Researcher: The target is phosphopantetheine adenylyltransferase from *Buchnera aphidicola* (subspecies *Acyrthosiphon pisum*), and the binder is an antibody Fv.

Target sequence: MNKTAIYPGTFDPITYGHLDIITRATKIFDSITIAISNNFTKKPIFNLKERIELTRKVTLHLKNVKKILGFNDLLANLAKKEKANILIRGVRTIFDFDYEIKLAAINKQIYPDLDSIFLLSSKEVSFISSSFVKEIAKYKGDIKPYLPKEAHSALLRKLNNDSIK

Starting heavy and light chains: VH: EVQLQQSGPELVQPGASVKISCKTSGYTFDDRVYHWVKQSHGKSLEWIGGIKLSKGSTSYKQSFKDKATLTVDKSSSTAYMELNSLTSEDSAVYYCATNYFAYWGQGTLVTVSA VL: DILLTQSPAILSVSPGERVSFSCRASQSIGVYLHWFQQRINGSPRLLIEYMYYSESGIPSRFSGSGSGTDFTLTINSVESEDIADYYCQQTYSKTWTFGSGTKLEIK

Structure prediction before any mutation:
Amino acid sequence: MNKTAIYPGTFDPITYGHLDIITRATKIFDSITIAISNNFTKKPIFNLKERIELTRKVTLHLKNVKKILGFNDLLANLAKKEKANILIRGVRTIFDFDYEIKLAAINKQIYPDLDSIFLLSSKEVSFISSSFVKEIAKYKGDIKPYLPKEAHSALLRKLNNDSIK
Amino acid sequence: EVQLQQSGPELVQPGASVKISCKTSGYTFDDRVYHWVKQSHGKSLEWIGGIKLSKGSTSYKQSFKDKATLTVDKSSSTAYMELNSLTSEDSAVYYCATNYFAYWGQGTLVTVSA
Amino acid sequence: DILLTQSPAILSVSPGERVSFSCRASQSIGVYLHWFQQRINGSPRLLIEYMYYSESGIPSRFSGSGSGTDFTLTINSVESEDIADYYCQQTYSKTWTFGSGTKLEIK
């Protein structure tokens, strides 16, 4: 019986916070699909293709990461399509958890065989979000502690190129 | 793999103009900006300016604002630089680069006759 | 404009030696420092971007380090194919200045 777990997110770009959760998940599950949201509501700095490629490069050393894909659908529909029974959610604070419980209940209603598993970030990376990192980088702050090398250089390139209007 | 092919060498008279092309074959994740760089014989590299392929918007080093004009043709993935009012100080190799200087053209030698 | 001073102008070393290239910025530029190699009659080739990060396909003997004003490119064991000019470049400001270069010679 093969169990496929899905870790959904925007990954704009992937951070050490994301990588911590993925790494923890590889210790629990034999097959992890990383699902990258193609939702323009957040106006990501990287397009979907870029986010997939960065995530692939950063997770290349993790053999349990079997698939990286984009999606623009309800999480429960994606999980059903992928025949996955487990959604992995990262939780940083109690505030996150309230939202995630409600989302998990809705997803279970849509796809009854789907369970949500919540993984807690380590203290060292729990505060890292893509939005926080992008804000620091916008003011030329040091973001080396927050991003893997591929994501770090890609973000700085993107911000440098944006200086040409 | 991405390759940038520049137009061939130019031998021109003082006061003339020259237009250098830079055609991209393949694609890149970050091919939105073409940069142009001057290298005079025995000297260092000097950034001239950059142009966004998608919008044609430009940024120039101040010393090149009246010397260089950058344009693009989106349909052919080709960037152009025109140098005007040439003098012997404009004799140099000119490079185009894209994907934030990760890919460089072969260079175009411009020689302004003595 | 941010000035980049490279020293020395010429480095002459034996094969297998460790060599270091120096680039000094006239103001703090954080990690916005890049290194290029240019072989004779060749185009510039990006070696190290953002102070630390090797470009794909660059031999592991090349590494970058520094602080906000003083930057070093290191070749831990020089090979004959490393004969070239080496340039630093800053992208902290919009003027994207290059250094004057250091020529590497092999004895």

Modeller: The structures here are computer models, and whether a swap helps, hurts or leaves binding alone is also a computed judgement, not a laboratory measurement.

Researcher: Counting residues sequentially along each chain, the first variant combines heavy Y27F, heavy F29W and light Y53K. What do the old residues touch?

Modeller: Heavy Y27 has no steady contact, and heavy F29 packs against target K49. Light Y53 packs on target K149 and H152 and hydrogen-bonds to H152. With all three swaps, the variant is a poorer predicted binder, so the starting design stays the working design. Heavy W29 now leans on target E50 instead of K49, while light K53 keeps only a hydrogen bond from its backbone to K149. One possible reason is that a lysine replaces an aromatic ring beside a target lysine, but the three swaps can't be separated.

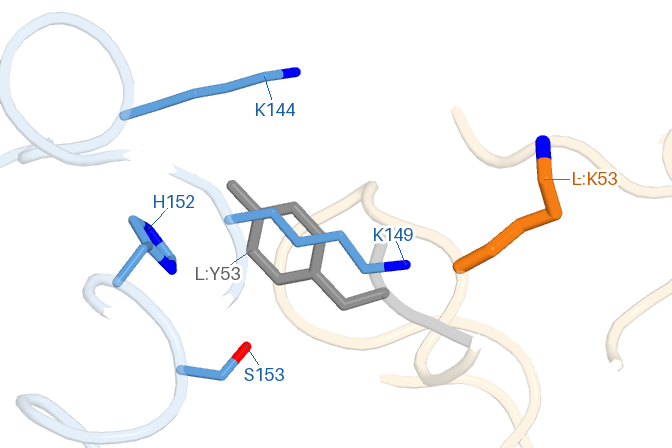
Light Y53K, with the old side chain in gray, the new one in orange and target residues K144, K149, H152 and S153 in blue. Throughout, dashed lines are the polar contacts of just the one model drawn; the discussion ignores those that don't recur across predictions.

Researcher: Next, heavy F29P comes with heavy Y100F. F29 sits on target K49, and Y100 packs on target R157 and N161. What happens?

Modeller: The predicted effect is positive, and both swaps are carried forward. P29 has no steady contact, so the K49 packing is gone. F100 still packs on R157 and N161 and now reaches N160 too. The less polar ring may suit this spot better, though the pair doesn't show which swap matters.

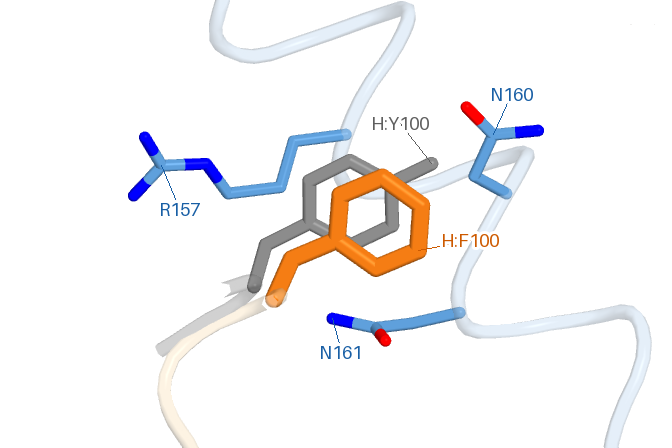
Heavy Y100F beside target residues R157, N160 and N161.

Researcher: Now light Y50N alone. That tyrosine looks busy: it packs on target S153, L156 and R157, and its side chain hydrogen-bonds to N160 and to the backbone of L156 and R157.

Modeller: Even so, the modelled interaction is about as strong as before, and the working design is unchanged. N50 merely packs on target H152, and light T91 loses its hydrogen bonds to N160. Light E49 gains a hydrogen bond to S153, and light Y32 gains one to the backbone of G141. The contacts alone don't explain why so much can be lost at so little predicted cost.

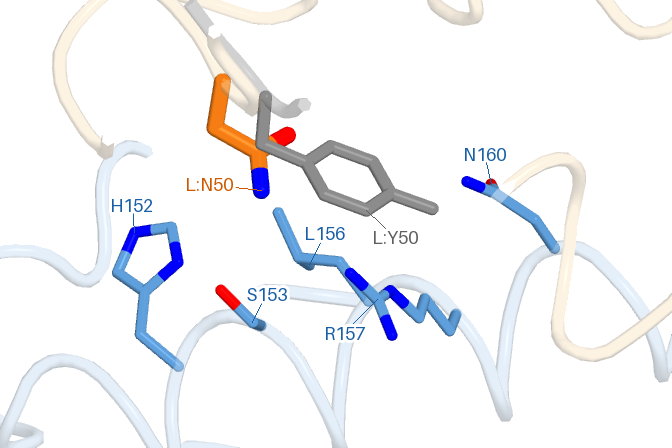
Light Y50N, with target residues H152, S153, L156, R157 and N160.

Researcher: What if heavy F100 goes back to tyrosine, F100Y, together with light E55A? F100 packs on target R157, N160 and N161, and E55 forms a salt bridge with R157.

Modeller: The modelled interaction gets weaker, and neither swap is kept. Y100 gains a hydrogen bond to N161 but no longer packs on N160. A55 touches nothing steadily, so the salt bridge disappears. Losing a negative charge opposite an arginine is a plausible cause, but the return to tyrosine may contribute as well.

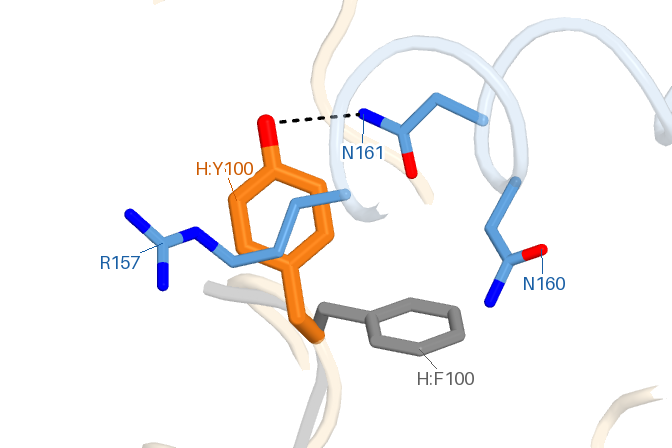
Heavy F100Y beside target residues R157, N160 and N161.

Researcher: Heavy F100V, then, paired with light E49Y. Here E49 packs on target S153 and has its own salt bridge with R157.

Modeller: There is no real predicted change, so the working design keeps F100 and E49. V100 still packs on R157 and N160, though not on N161. Light Y49 packs on S153 and R157 in place of the salt bridge. Perhaps nonpolar V100 and the aromatic ring at 49 preserve enough packing to balance what is lost.

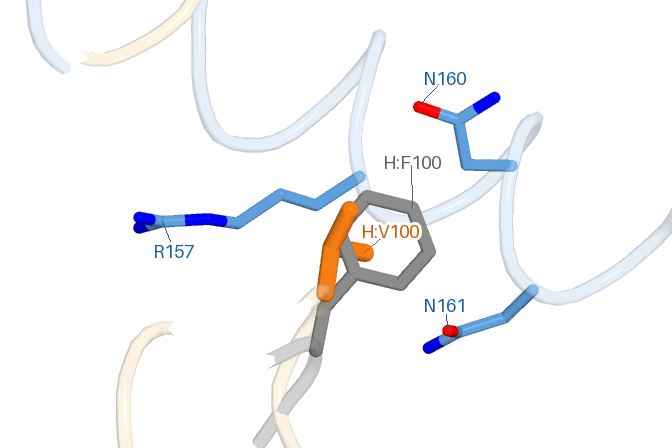
Heavy F100V, with target residues R157, N160 and N161.

Researcher: And heavy Y34F? The tyrosine has no steady contact with the target.

Modeller: Binding is predicted to hold level, and the swap is not adopted. F34 makes no steady contact either. Removing a hydroxyl that the target never meets would be expected to matter little.

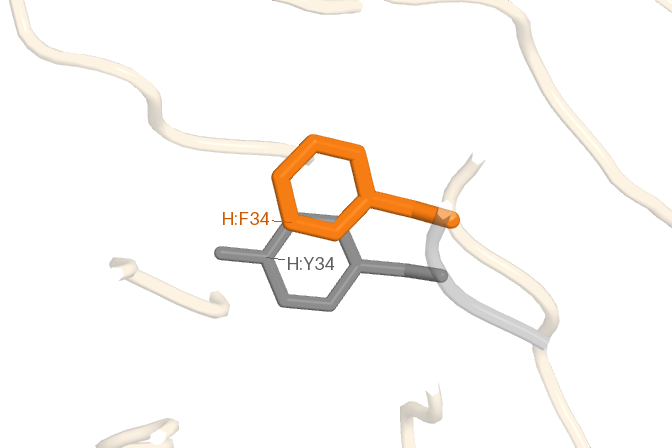
Heavy Y34F, with no target residue close enough to be drawn.

Researcher: The next variant has heavy Y27I, heavy S59A and light T91E. Y27 only grazes target K49, and S59 packs on I164. T91 hydrogen-bonds to N160 through both its backbone and its side chain.

Modeller: This one is a much poorer predicted binder, and all three swaps are dropped. I27 has no steady contact, while A59 still packs on I164. E91 keeps a side-chain hydrogen bond to N160 but loses the backbone one. Elsewhere, heavy K52 comes off I164 and heavy S57 loses its bond to the backbone of K165. A larger, charged side chain at light 91 may disturb a close fit, but the model can't assign the loss to one swap.

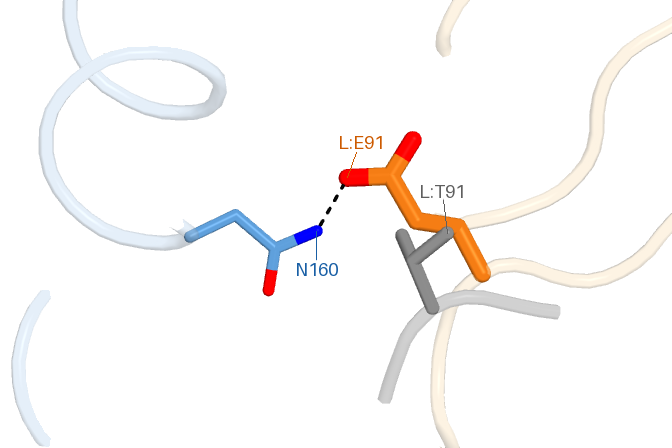
Light T91E beside target residue N160.

Researcher: Heavy Y27L, S59H and F100E come together next. The old contacts are the same: Y27 grazes K49, S59 packs on I164, and F100 packs on R157, N160 and N161.

Modeller: The predicted effect is negative, and the working design stands. L27 loses touch with K49, H59 still packs on I164, and E100 packs on the same three residues as F100. No salt bridge to R157 appears in the model. A charged side chain may be a poor substitute for a nonpolar ring here, although the contacts at 100 hardly show it and the other swaps could share the blame.

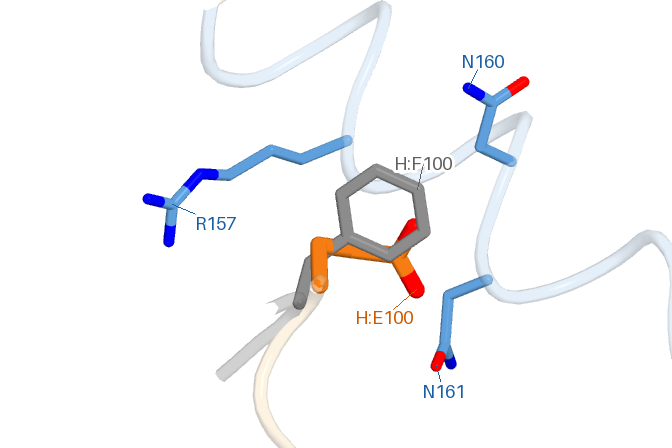
Heavy F100E, with target residues R157, N160 and N161.

Researcher: Light E49T on its own would remove the salt bridge with target R157. Does that hurt?

Modeller: Not noticeably: the variant is predicted to bind about as well as the working design, which keeps E49. T49 hydrogen-bonds to R157, though light Y50 loses its packing on S153. A small polar side chain that still engages the arginine may be enough at this position.

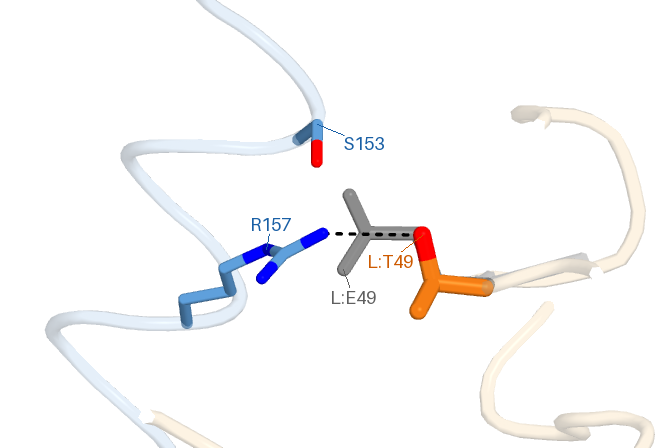
Light E49T beside target residues S153 and R157.

Researcher: Heavy F100T, also alone, replaces the ring on R157, N160 and N161 with something small and polar. What does the model say?

Modeller: It is a poorer predicted binder, and F100 stays. T100 packs only on R157. Heavy D31 and N99 both gain hydrogen bonds to N161, but light E55 loses its salt bridge with R157. With no other swap involved, the predicted loss belongs to this one. Valine is similar in size and held level, albeit alongside E49Y, so the threonine's polarity may be part of the problem.

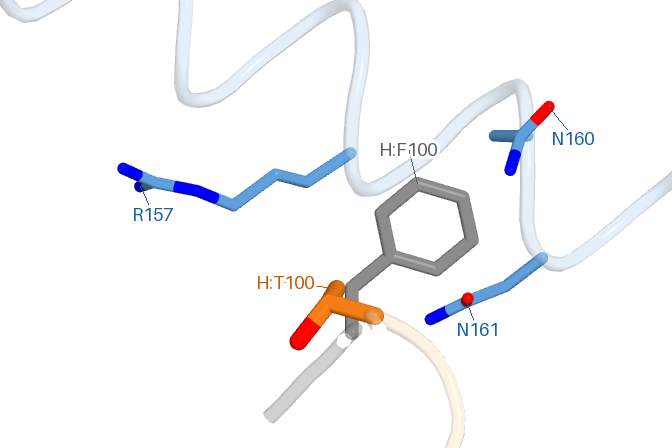
Heavy F100T, with target residues R157, N160 and N161.

Researcher: Now heavy D30S, heavy G50Y and light Y53F. D30 has no steady contact, and G50 just brushes target I164. Y53 packs on K149, H152 and S153 and hydrogen-bonds to H152.

Modeller: The modelled interaction gets far weaker, and none of the three is retained. S30 still touches nothing. Heavy Y50 packs on I164 and hydrogen-bonds to its backbone, yet heavy S59 loses its packing there and F100 comes off R157. Light F53 keeps the packing but not the hydrogen bond. The bulk of a tyrosine in place of glycine may push neighbours out of position, though this variant can't prove it.

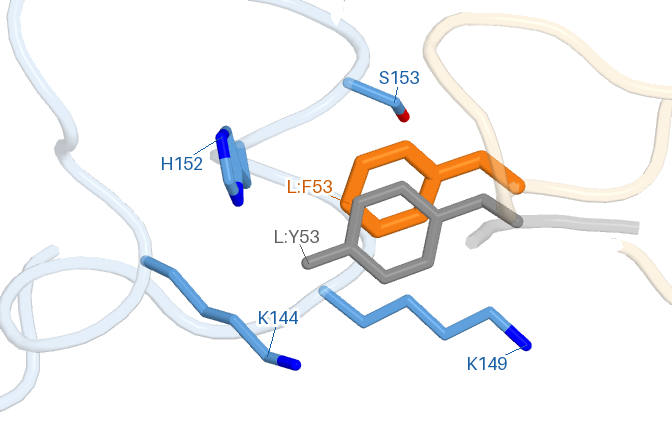
Light Y53F beside target residues K144, K149, H152 and S153.

Researcher: What about heavy I51V, heavy N99Y and light E55D? I51 grazes I164, N99 grazes R157, and E55 holds its salt bridge with R157.

Modeller: Predicted binding is essentially unchanged, and the working design remains as it was. V51 still grazes I164, and heavy Y99 now packs on R157. Light D55 makes no steady contact, and light Y50 loses its hydrogen bonds to the backbone of L156 and R157. The new packing from Y99 may offset some of those losses.

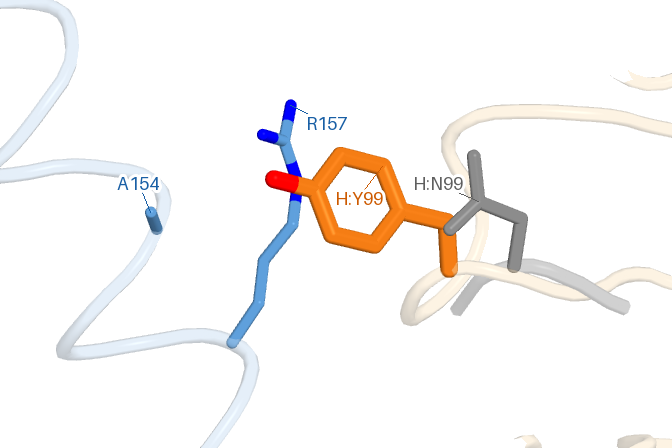
Heavy N99Y, with target residues A154 and R157.

Researcher: Light K94L is a single swap. K94 only skims target S163. Does leucine change much?

Modeller: It makes a better predicted binder, and L94 joins the working design. The leucine packs on S163, while heavy H35 now packs on I164 and the backbone of light Y92 hydrogen-bonds to K140. A nonpolar side chain probably settles at this edge more easily than a charged lysine. Since nothing else changes, the predicted gain comes from this swap.

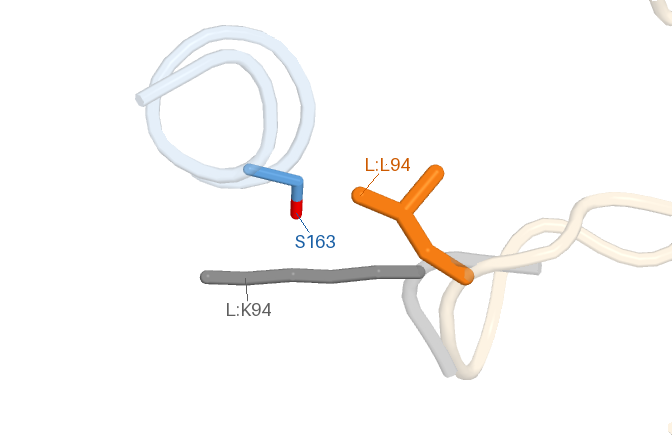
Light K94L beside target residue S163.

Researcher: Heavy R32E, light G30K and light M51A go in together. None of the old residues has a steady contact, so is there anything to gain?

Modeller: Yes, the predicted effect is positive, and all three are carried forward. The side chain of light K30 hydrogen-bonds to the backbone of K140, while E32 and A51 still touch nothing steadily. Around them, heavy Y27 bonds to N47, heavy H35 bonds to N161, and heavy D31 packs on K158. The K30 bond is the clearest direct gain, but the credit can't be divided among the three.

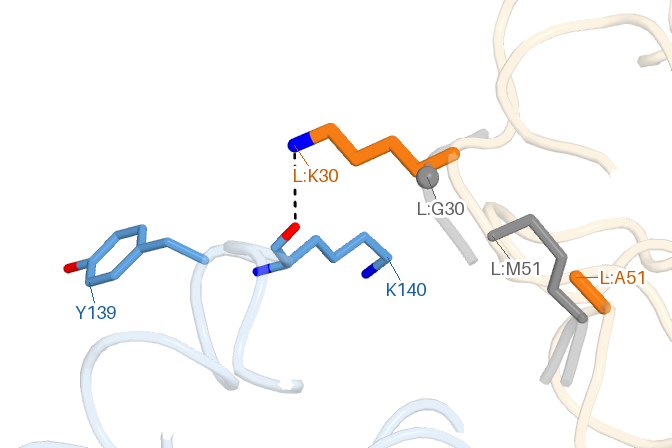
Light G30K and M51A, with target residues Y139 and K140.

Researcher: Then heavy S57N with light Y52R. The S57 side chain hydrogen-bonds to the backbone of target K165, and Y52 packs on K144.

Modeller: The two swaps leave predicted binding roughly where it was, so S57 and Y52 stay. N57 keeps the bond and also packs on K165. R52 sits close to K144, with like charges facing each other. The extra packing at one site may cancel the repulsion at the other.

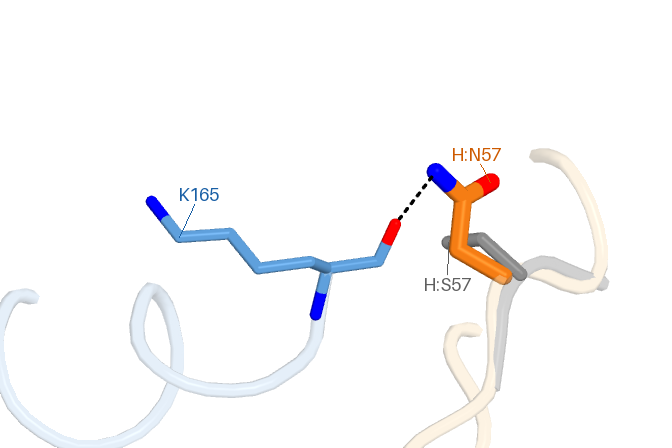
Heavy S57N beside target residue K165.

Researcher: Which design is best overall, and what sets it apart from the start?

Modeller: The best is the working design with heavy F29P, R32E and Y100F and light G30K, M51A and K94L. It is predicted to be a far better binder than the starting design, though whether it really binds is unknown.

Final heavy and light chains: VH: EVQLQQSGPELVQPGASVKISCKTSGYTPDDEVYHWVKQSHGKSLEWIGGIKLSKGSTSYKQSFKDKATLTVDKSSSTAYMELNSLTSEDSAVYYCATNFFAYWGQGTLVTVSA VL: DILLTQSPAILSVSPGERVSFSCRASQSIKVYLHWFQQRINGSPRLLIEYAYYSESGIPSRFSGSGSGTDFTLTINSVESEDIADYYCQQTYSLTWTFGSGTKLEIK

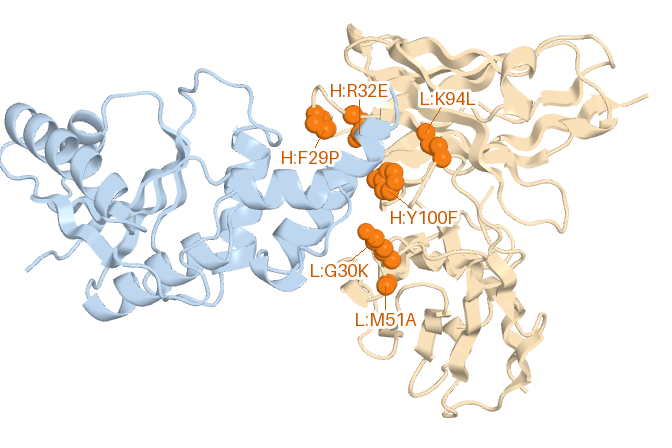
The whole final complex, with the target in pale blue, the binder in pale orange and the side chains that differ from the start as orange spheres.

Researcher: So what does this target want from a binder?

Modeller: The predictions favor a nonpolar side chain at heavy 100, against R157, N160 and N161. Phenylalanine is the best supported, threonine alone is worse, and glutamate appears only in a losing combination. At light 94, leucine against S163 is favored over lysine.

The target surface is rich in lysine and arginine, so acids fit well in places: heavy D31 pairs with K158, and light E49 and E55 pair with R157. Position 49 is forgiving, as threonine holds level. At 55, aspartate holds level and alanine falls in a poorer variant, both in company, so keeping an acid is the cautious choice.

Light Y53 offers both a ring and a hydrogen bond to H152. Its two replacements sit in losing variants, which favors keeping it without proving the point. The same caution covers light T91 on N160 and the small glycine at heavy 50. Light Y50 makes many contacts, yet asparagine is tolerated there. Around I164, heavy V33, H35, W47, K52 and S59 form a packed patch that is best left undisturbed.

What to avoid, on these predictions, is a small polar residue at heavy 100. Bulk at heavy 50, or added charge at light 53 or 91, is a more tentative warning.